Minibinder substitutions against a putative TetR-family transcriptional regulator

The target, a putative TetR-family regulator from the Terrabacteria group, or possibly one domain of it, had this sequence: MTKGLTIERIVDAAFEVLDEVGIDGLTTRAVADRLGVRPPALYWHLKDKRQLVDEMGTRVWRDIAAAAPGPTGPDDAAAPLRWEDAFRGYARATRRGLLAHRDGARLFSGTFLTDTALIERQEPGLAWLATQGFGPEATTDAFTLVTSFAVGYAIEEQERRQAGAARYSTQAREARVDPERFPLVAASGRRMLGTDPEEVFESLLDILLVAVGTMRAR

The starting binder, 66 residues long, had this one: GFSLKEKLKKAKTIEELKKVIKYFLKNYEFDDDDWDEVMDVIRNNELFKDHVPELLEWLFELEEEI

The site comprised the target's Thr27 to Arg29 and its stretch from Arg38 to Lys49. Along the binder's third helix, Asp32, Trp35, Asp36, Met39 and Arg43 faced target residues including Thr28, Tyr43 and Lys49. The fourth helix lay against the target's Arg38, Pro40, Ala41 and Trp44. All structures and binding effects were computed by a structure prediction model, not measured. Every substitution was made in the binder, on the running best at the time.

1. The first variant had isoleucine in place of Met39, valine in place of Leu56, isoleucine in place of Leu59 and tryptophan in place of Glu63. Computed binding went down, and the starting design stayed. The original residues had touched the target's Tyr43, Trp44 and Pro40, with Glu63 also forming a salt bridge to its Arg38. The variant could not be placed reliably, but losing that charge and crowding the helices with β-branched side chains were plausible costs.

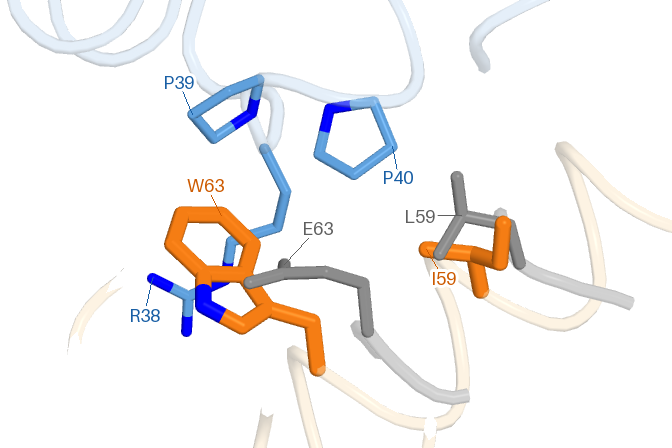
Tryptophan in place of Glu63 and isoleucine in place of Leu59 near the target's Arg38, Pro39 and Pro40, with old side chains gray, new ones orange and target residues blue. Here and below, any dashes link polar atoms that lie close in one sampled model; the text follows the consensus of the predictions, so the two can differ.

2. With serine in place of Met39 and glycine in place of Pro53, the design ranked far higher and became the running best. Ser39 kept methionine's contact with the target's Tyr43 and added a hydrogen bond to the backbone of its Lys47, while the binder's Arg43 lost its own bond there. A small hydroxyl-bearing residue may have suited this polar edge. Position 53 only grazed the target's Trp44 either way, and the two effects were not separated.

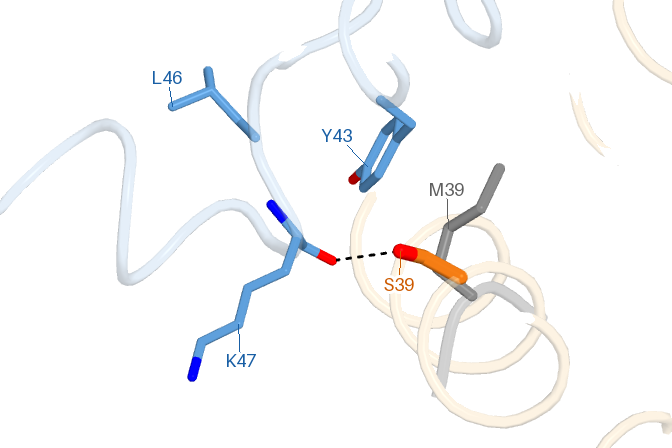
Serine in place of Met39, beside the target's Tyr43, Leu46 and Lys47.

3. Next came lysine in place of Gly1, glutamate in place of Phe60 and aspartate in place of Glu64. Computed binding went up, and all three were carried forward. Phe60 had rested on the target's Thr2 and Ala41; Glu60 lay against its Pro40 and Ala41 and hydrogen-bonded to its Trp44, whose ring NH can donate to a carboxylate. Asp64 turned a marginal contact with the target's Arg38 into a salt bridge, and the binder's Leu56 gained contact with the target's Tyr43. Position 1 stayed off the interface, so the new polar pairings seemed the likelier explanation.

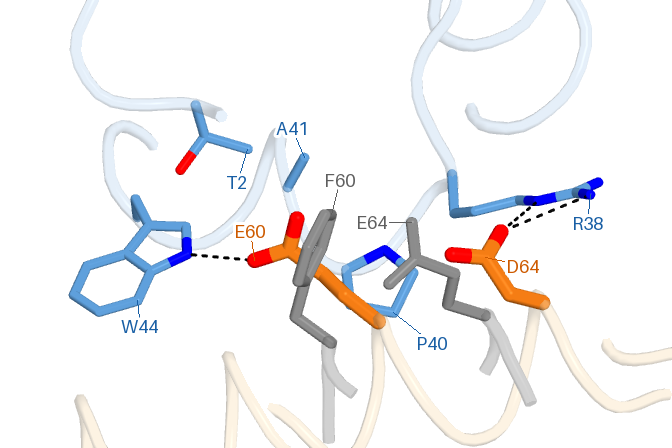
Glutamate in place of Phe60 and aspartate in place of Glu64, with the target's Arg38, Pro40, Ala41 and Trp44.

4. Alanine in place of Gly53, arginine in place of Glu57 and tyrosine in place of Leu59 were predicted to be deleterious together. Each kept its predecessor's contact, but the neighbours shifted: Glu60 and Glu63 left the target's Pro40, and Leu56 left its Tyr43. Glu60 did gain a hydrogen bond to the target's Thr2. The bulkier side chains may have nudged the fourth helix from its seat.

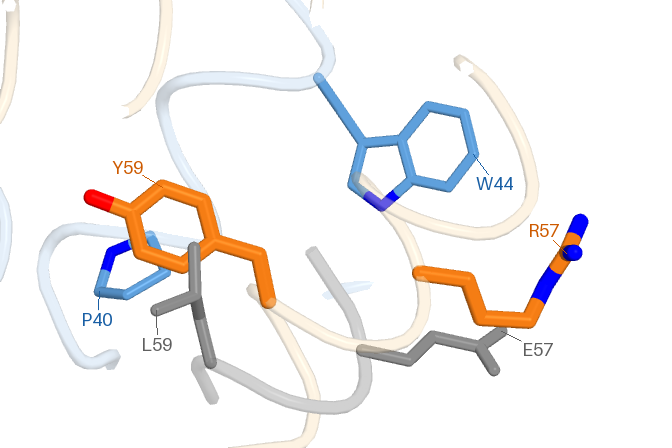
Tyrosine in place of Leu59 and arginine in place of Glu57, near the target's Pro40 and Trp44.

5. A variant with alanine in place of Glu29 and leucine in place of Arg43 ranked lower. Leucine still touched the target's Lys47 but could not reproduce arginine's hydrogen bond to the backbone of the target's Tyr43, a possible reason for the decline. Alanine also gave up a faint contact between Glu29, in a binder loop, and the target's Arg29.

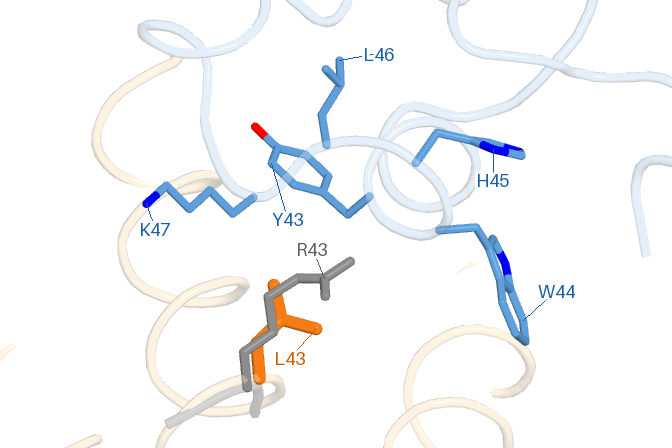
Leucine in place of Arg43, beside the target's Tyr43 to Lys47.

6. Isoleucine in place of Val20 and histidine in place of Asn45 were predicted to be neutral and were not kept. Neither position, one in the second helix and one in a loop, engaged the target consistently before or after.

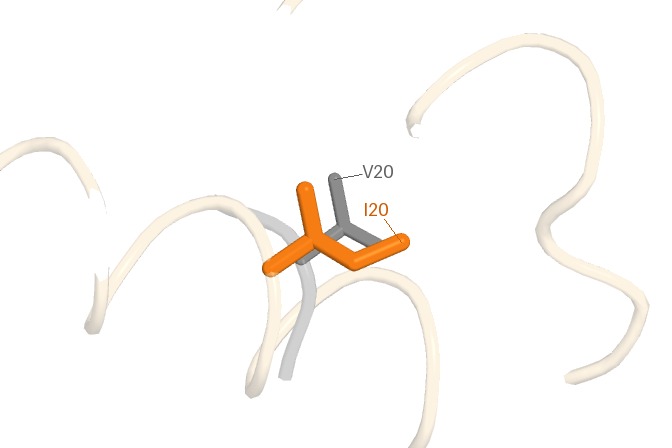
Isoleucine in place of Val20, with no target residue close enough to draw.

7. This variant combined valine in place of Arg43, valine in place of Leu56, arginine in place of Leu59 and glutamate in place of Asp64. Computed binding went down sharply, and no dependable complex emerged. Valine could not donate Arg43's hydrogen bond, and at position 56 it had less reach toward the target's Tyr43 and Trp44. Arg59 put a charge where leucine had covered the target's Pro40, while Glu64 lengthened the partner of its Arg38. Any of these could have contributed.

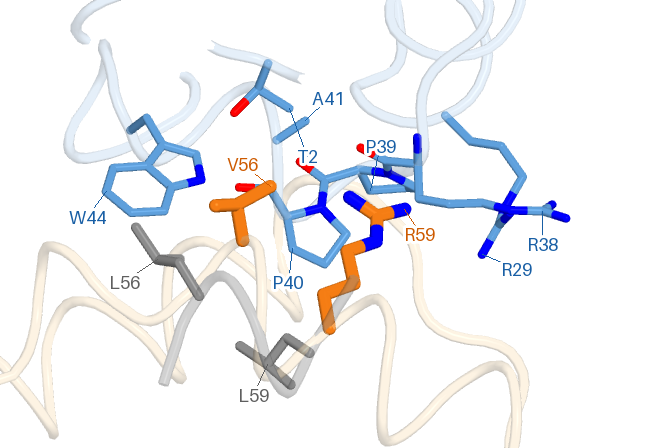
Valine in place of Leu56 and arginine in place of Leu59, overlaid on the earlier pose near the target's Arg38, Pro40 and Trp44.

8. With tyrosine in place of Phe2, glutamate in place of Lys9 and proline in place of Glu46, the design ranked about level, and the running best stood. These positions, in loops and the first helix, had no lasting contact with the target in either design, which may explain why even a charge reversal was tolerated.

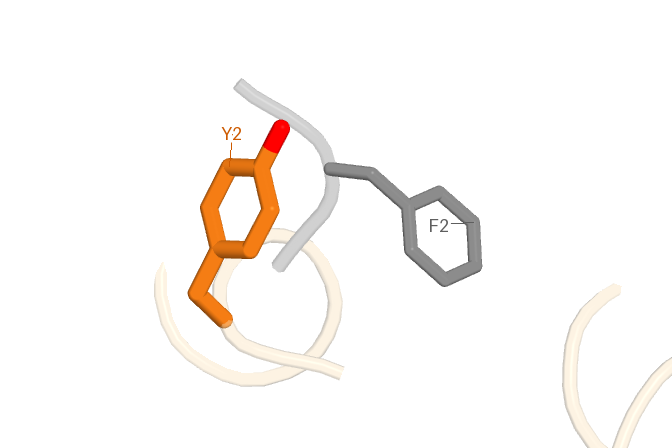
Tyrosine in place of Phe2, with the old binder overlaid on the new pose and no target residue nearby.

9. Glutamine in place of Asp32, methionine in place of Glu57 and threonine in place of Glu60 were predicted to be strongly deleterious. Gln32 kept the hydrogen bonds to the target's Thr28 and added one to its Tyr43, but, being uncharged, lost the salt bridge to its Lys49. Thr60 lost the bond to the target's Trp44, and Met57 only brushed that ring. The new hydrogen bond apparently could not offset these losses.

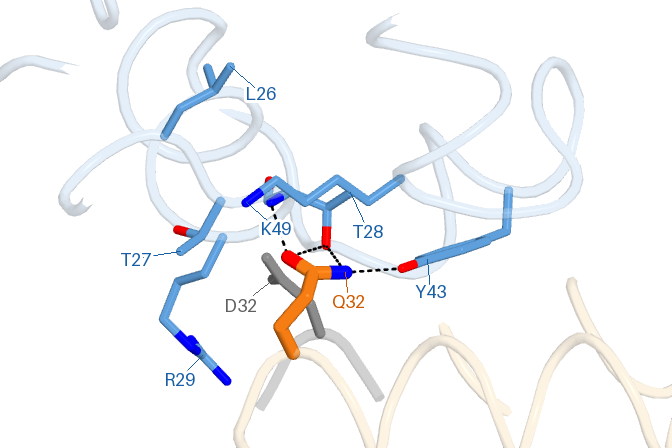
Glutamine in place of Asp32, among the target's Thr27, Thr28, Tyr43 and Lys49.

10. The design ranked far lower with methionine in place of Asp32, threonine in place of Leu56 and aspartate in place of Glu60. Its position on the target was uncertain, so only the old contacts offered clues. Methionine lacked the carboxylate that had held the target's Thr28 and Lys49, and threonine offered its aromatic rings less nonpolar surface. Asp60 kept the charge but may have been too short to reach the target's Trp44.

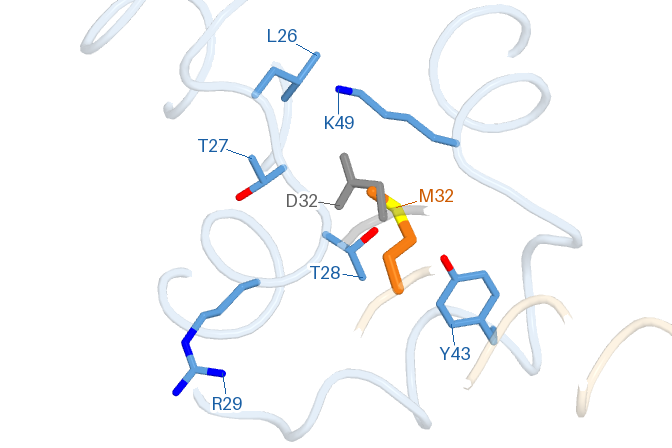
Methionine in place of Asp32, near the target's Thr27, Thr28 and Lys49.

11. Then came arginine in place of Trp35, alanine in place of Leu59, and isoleucine in place of both Glu60 and Glu63. Computed binding went down steeply, without a trustworthy placement. Trp35 had spread across the target's Pro39, Pro40 and Tyr43, the kind of ring surface that suits a broad aromatic side chain. Shrinking Leu59 probably exposed the target's Pro40 further, and isoleucines could not replace the glutamates' bonds to its Trp44 and Arg29.

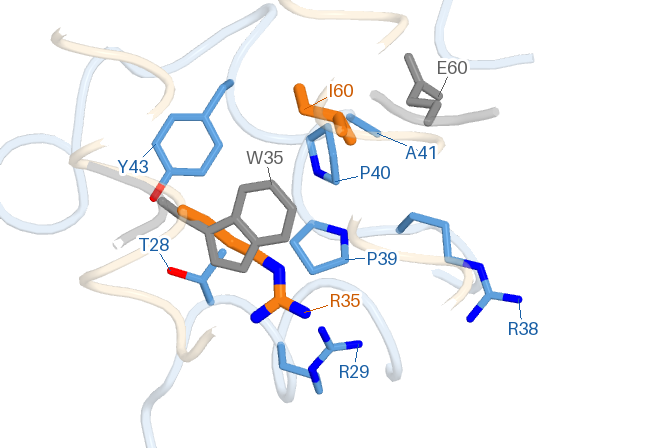
Isoleucine in place of Glu60 and arginine in place of Trp35, overlaid on the earlier pose near the target's Pro39, Pro40, Ala41 and Tyr43.

12. Glutamate in place of Trp35, isoleucine in place of Asp36 and leucine in place of Arg43 ranked far lower. The model could not settle on an arrangement. These third-helix residues had all engaged the target's Tyr43: Trp35 by nonpolar contact, Asp36 by a hydrogen bond, and Arg43 by a bond to its backbone. Swapping polar and nonpolar character at each probably dismantled that grip.

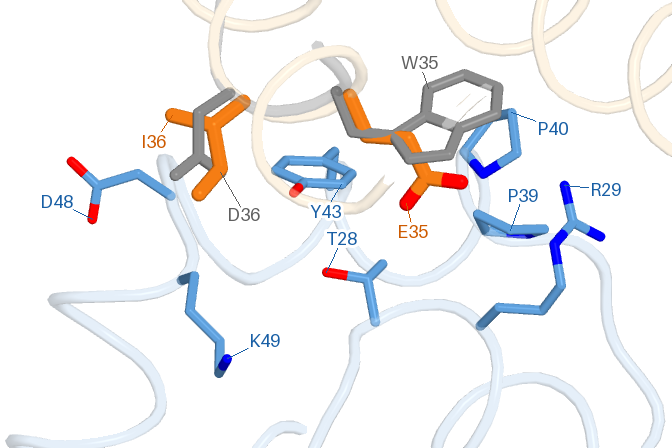
Glutamate in place of Trp35 and isoleucine in place of Asp36, overlaid on the earlier pose near the target's Pro39, Tyr43 and Lys49.

13. For asparagine in place of Asp36, arginine in place of Glu60 and asparagine in place of Asp64, the prediction was strongly deleterious. Asn36 held the backbone of the target's Lys49 but released its Tyr43. Arg60 touched the target's Trp44 without hydrogen bonding. Asn64 lost the salt bridge to the target's Arg38, which the binder's Glu63 took up, abandoning the target's Arg29. Removing carboxylates seemed costly at this basic site, even where side-chain shape was preserved.

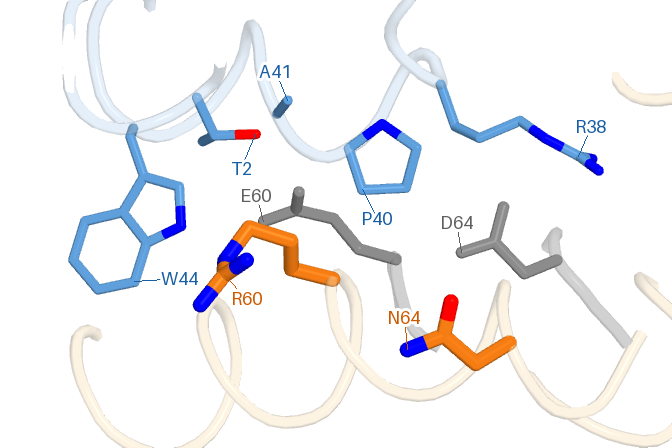
Arginine in place of Glu60 and asparagine in place of Asp64, near the target's Arg38, Pro40 and Trp44.

14. Another variant carried glycine in place of Asp36, methionine in place of Leu56, isoleucine in place of Glu60 and glutamate in place of Asp64. Computed binding went down a long way. Met56 and Ile60 preserved the nonpolar contacts, but the hydrogen bonds from position 36 to the target's Tyr43 and Lys49, and from position 60 to its Trp44, disappeared. Glu64 merely touched the target's Arg38, and Glu63 again switched arginines. Arg43 gained a backbone bond to the target's Trp44, apparently too little compensation.

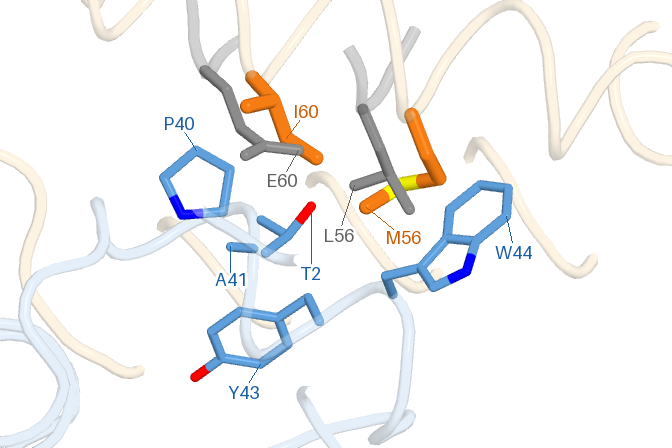
Isoleucine in place of Glu60 and methionine in place of Leu56, against the target's Pro40, Ala41, Tyr43 and Trp44.

15. Glycine in place of Ser3, serine in place of Thr13, leucine in place of Ile21 and valine in place of Leu62 were predicted to be beneficial, giving a new running best. None of these positions contacted the target steadily. Elsewhere, Leu56 gained contact with the target's Pro40 and Glu57 left its Trp44. A small repositioning of the fourth helix was possible, but the contacts did not clearly explain the gain.

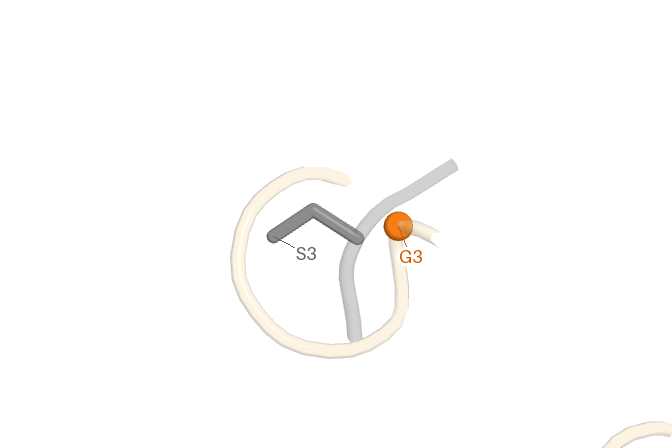
Glycine in place of Ser3, with no target residue in drawing range.

16. With arginine in place of Trp35, glutamate in place of Asp36, phenylalanine in place of Asp40 and isoleucine in place of Glu63, the design ranked much lower. No reliable binding geometry was found. Asp40 had made no regular contact, so suspicion fell on the others: the lost aromatic cover over the target's prolines, the longer acid beside its Tyr43, and the missing partner for its Arg29.

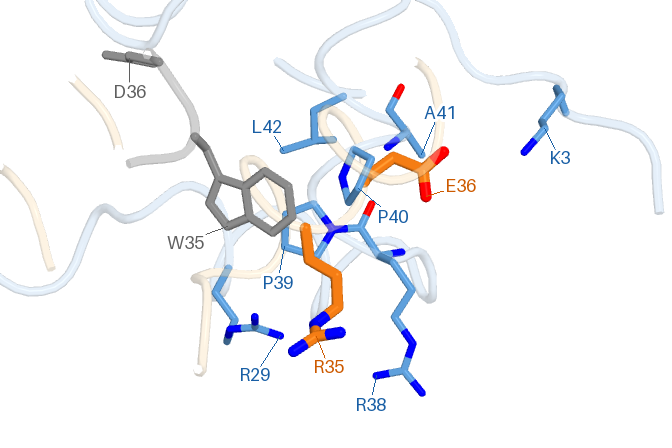
Arginine in place of Trp35 and glutamate in place of Asp36, overlaid on the earlier pose near the target's Arg38, Pro39 and Pro40.

17. Aspartate in place of Glu29, isoleucine in place of Leu56 and glutamine in place of Asp64 sent computed binding down. The shorter Asp29 lost the salt bridge that Glu29 had been making with the target's Arg29. Ile56 kept the target's Tyr43 and Trp44 but missed its Pro40. Gln64 only skimmed the target's Arg38, which Glu63 bridged instead, and Glu60 lost its hydrogen bond. Even conservative substitutions seemed to disturb this network.

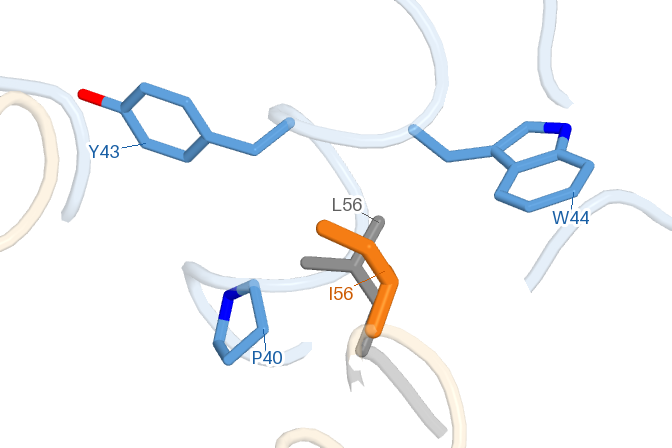
Isoleucine in place of Leu56, with the target's Pro40, Tyr43 and Trp44.

18. Asparagine in place of Asp32 and glutamine in place of both Leu59 and Glu63 were predicted to be highly deleterious. The docking was too uncertain to interpret. Neutral amides could not have made the acids' salt bridges to the target's Lys49 and Arg29, and Gln59 put a polar group where leucine had met its Pro40.

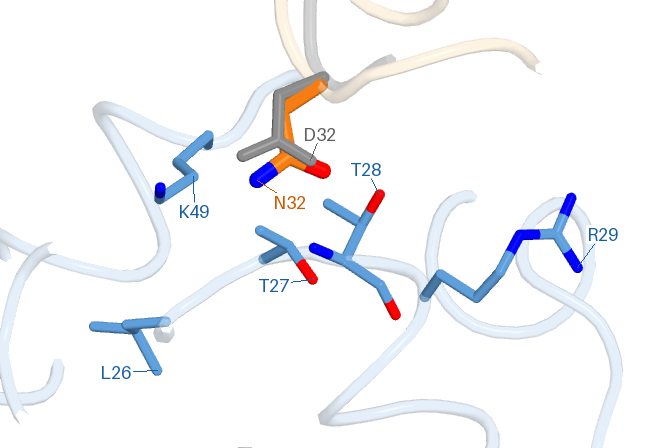
Asparagine in place of Asp32, overlaid on the earlier pose near the target's Thr27, Thr28 and Lys49.

The overall best was variant 15, which also carried the substitutions of variants 2 and 3. It ranked far higher than the start, with a confidently predicted interface, and had this sequence: KFGLKEKLKKAKSIEELKKVLKYFLKNYEFDDDDWDEVSDVIRNNELFKDHVGELLEWLEEVEDEI

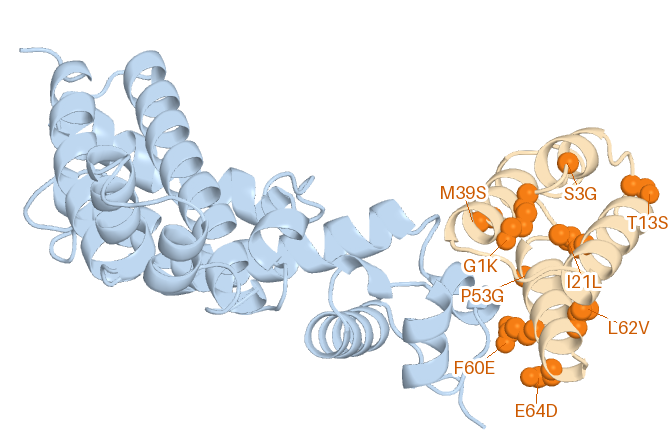
The final complex, with the target pale blue, the binder pale orange and side chains that differ from the start as orange spheres.

The predictions favored a nonpolar centre ringed by well-placed polar groups, although substitutions always came in groups and individual roles remained inferences. At the centre, the binder's Trp35, Leu56 and Leu59 supplied an aromatic ring and leucine side chains to cover the target's Pro39, Pro40, Tyr43 and Trp44.

Around it, the favored residues were mostly acids. The binder's Asp32 met the target's Thr28 and Lys49, Asp36 its Tyr43 and Lys49 backbone, Glu60 its Trp44, Asp64 its Arg38, and Glu29 and Glu63 its Arg29. A small serine at binder position 39 and an arginine at 43 donated hydrogen bonds to the target's backbone.

The predictions argued against neutralizing those acids or changing their length, putting charged or polar residues in the centre, replacing its leucines with smaller, bulkier or β-branched residues, and making position 43 nonpolar. Substitutions confined to positions off the interface were neutral or beneficial in the model.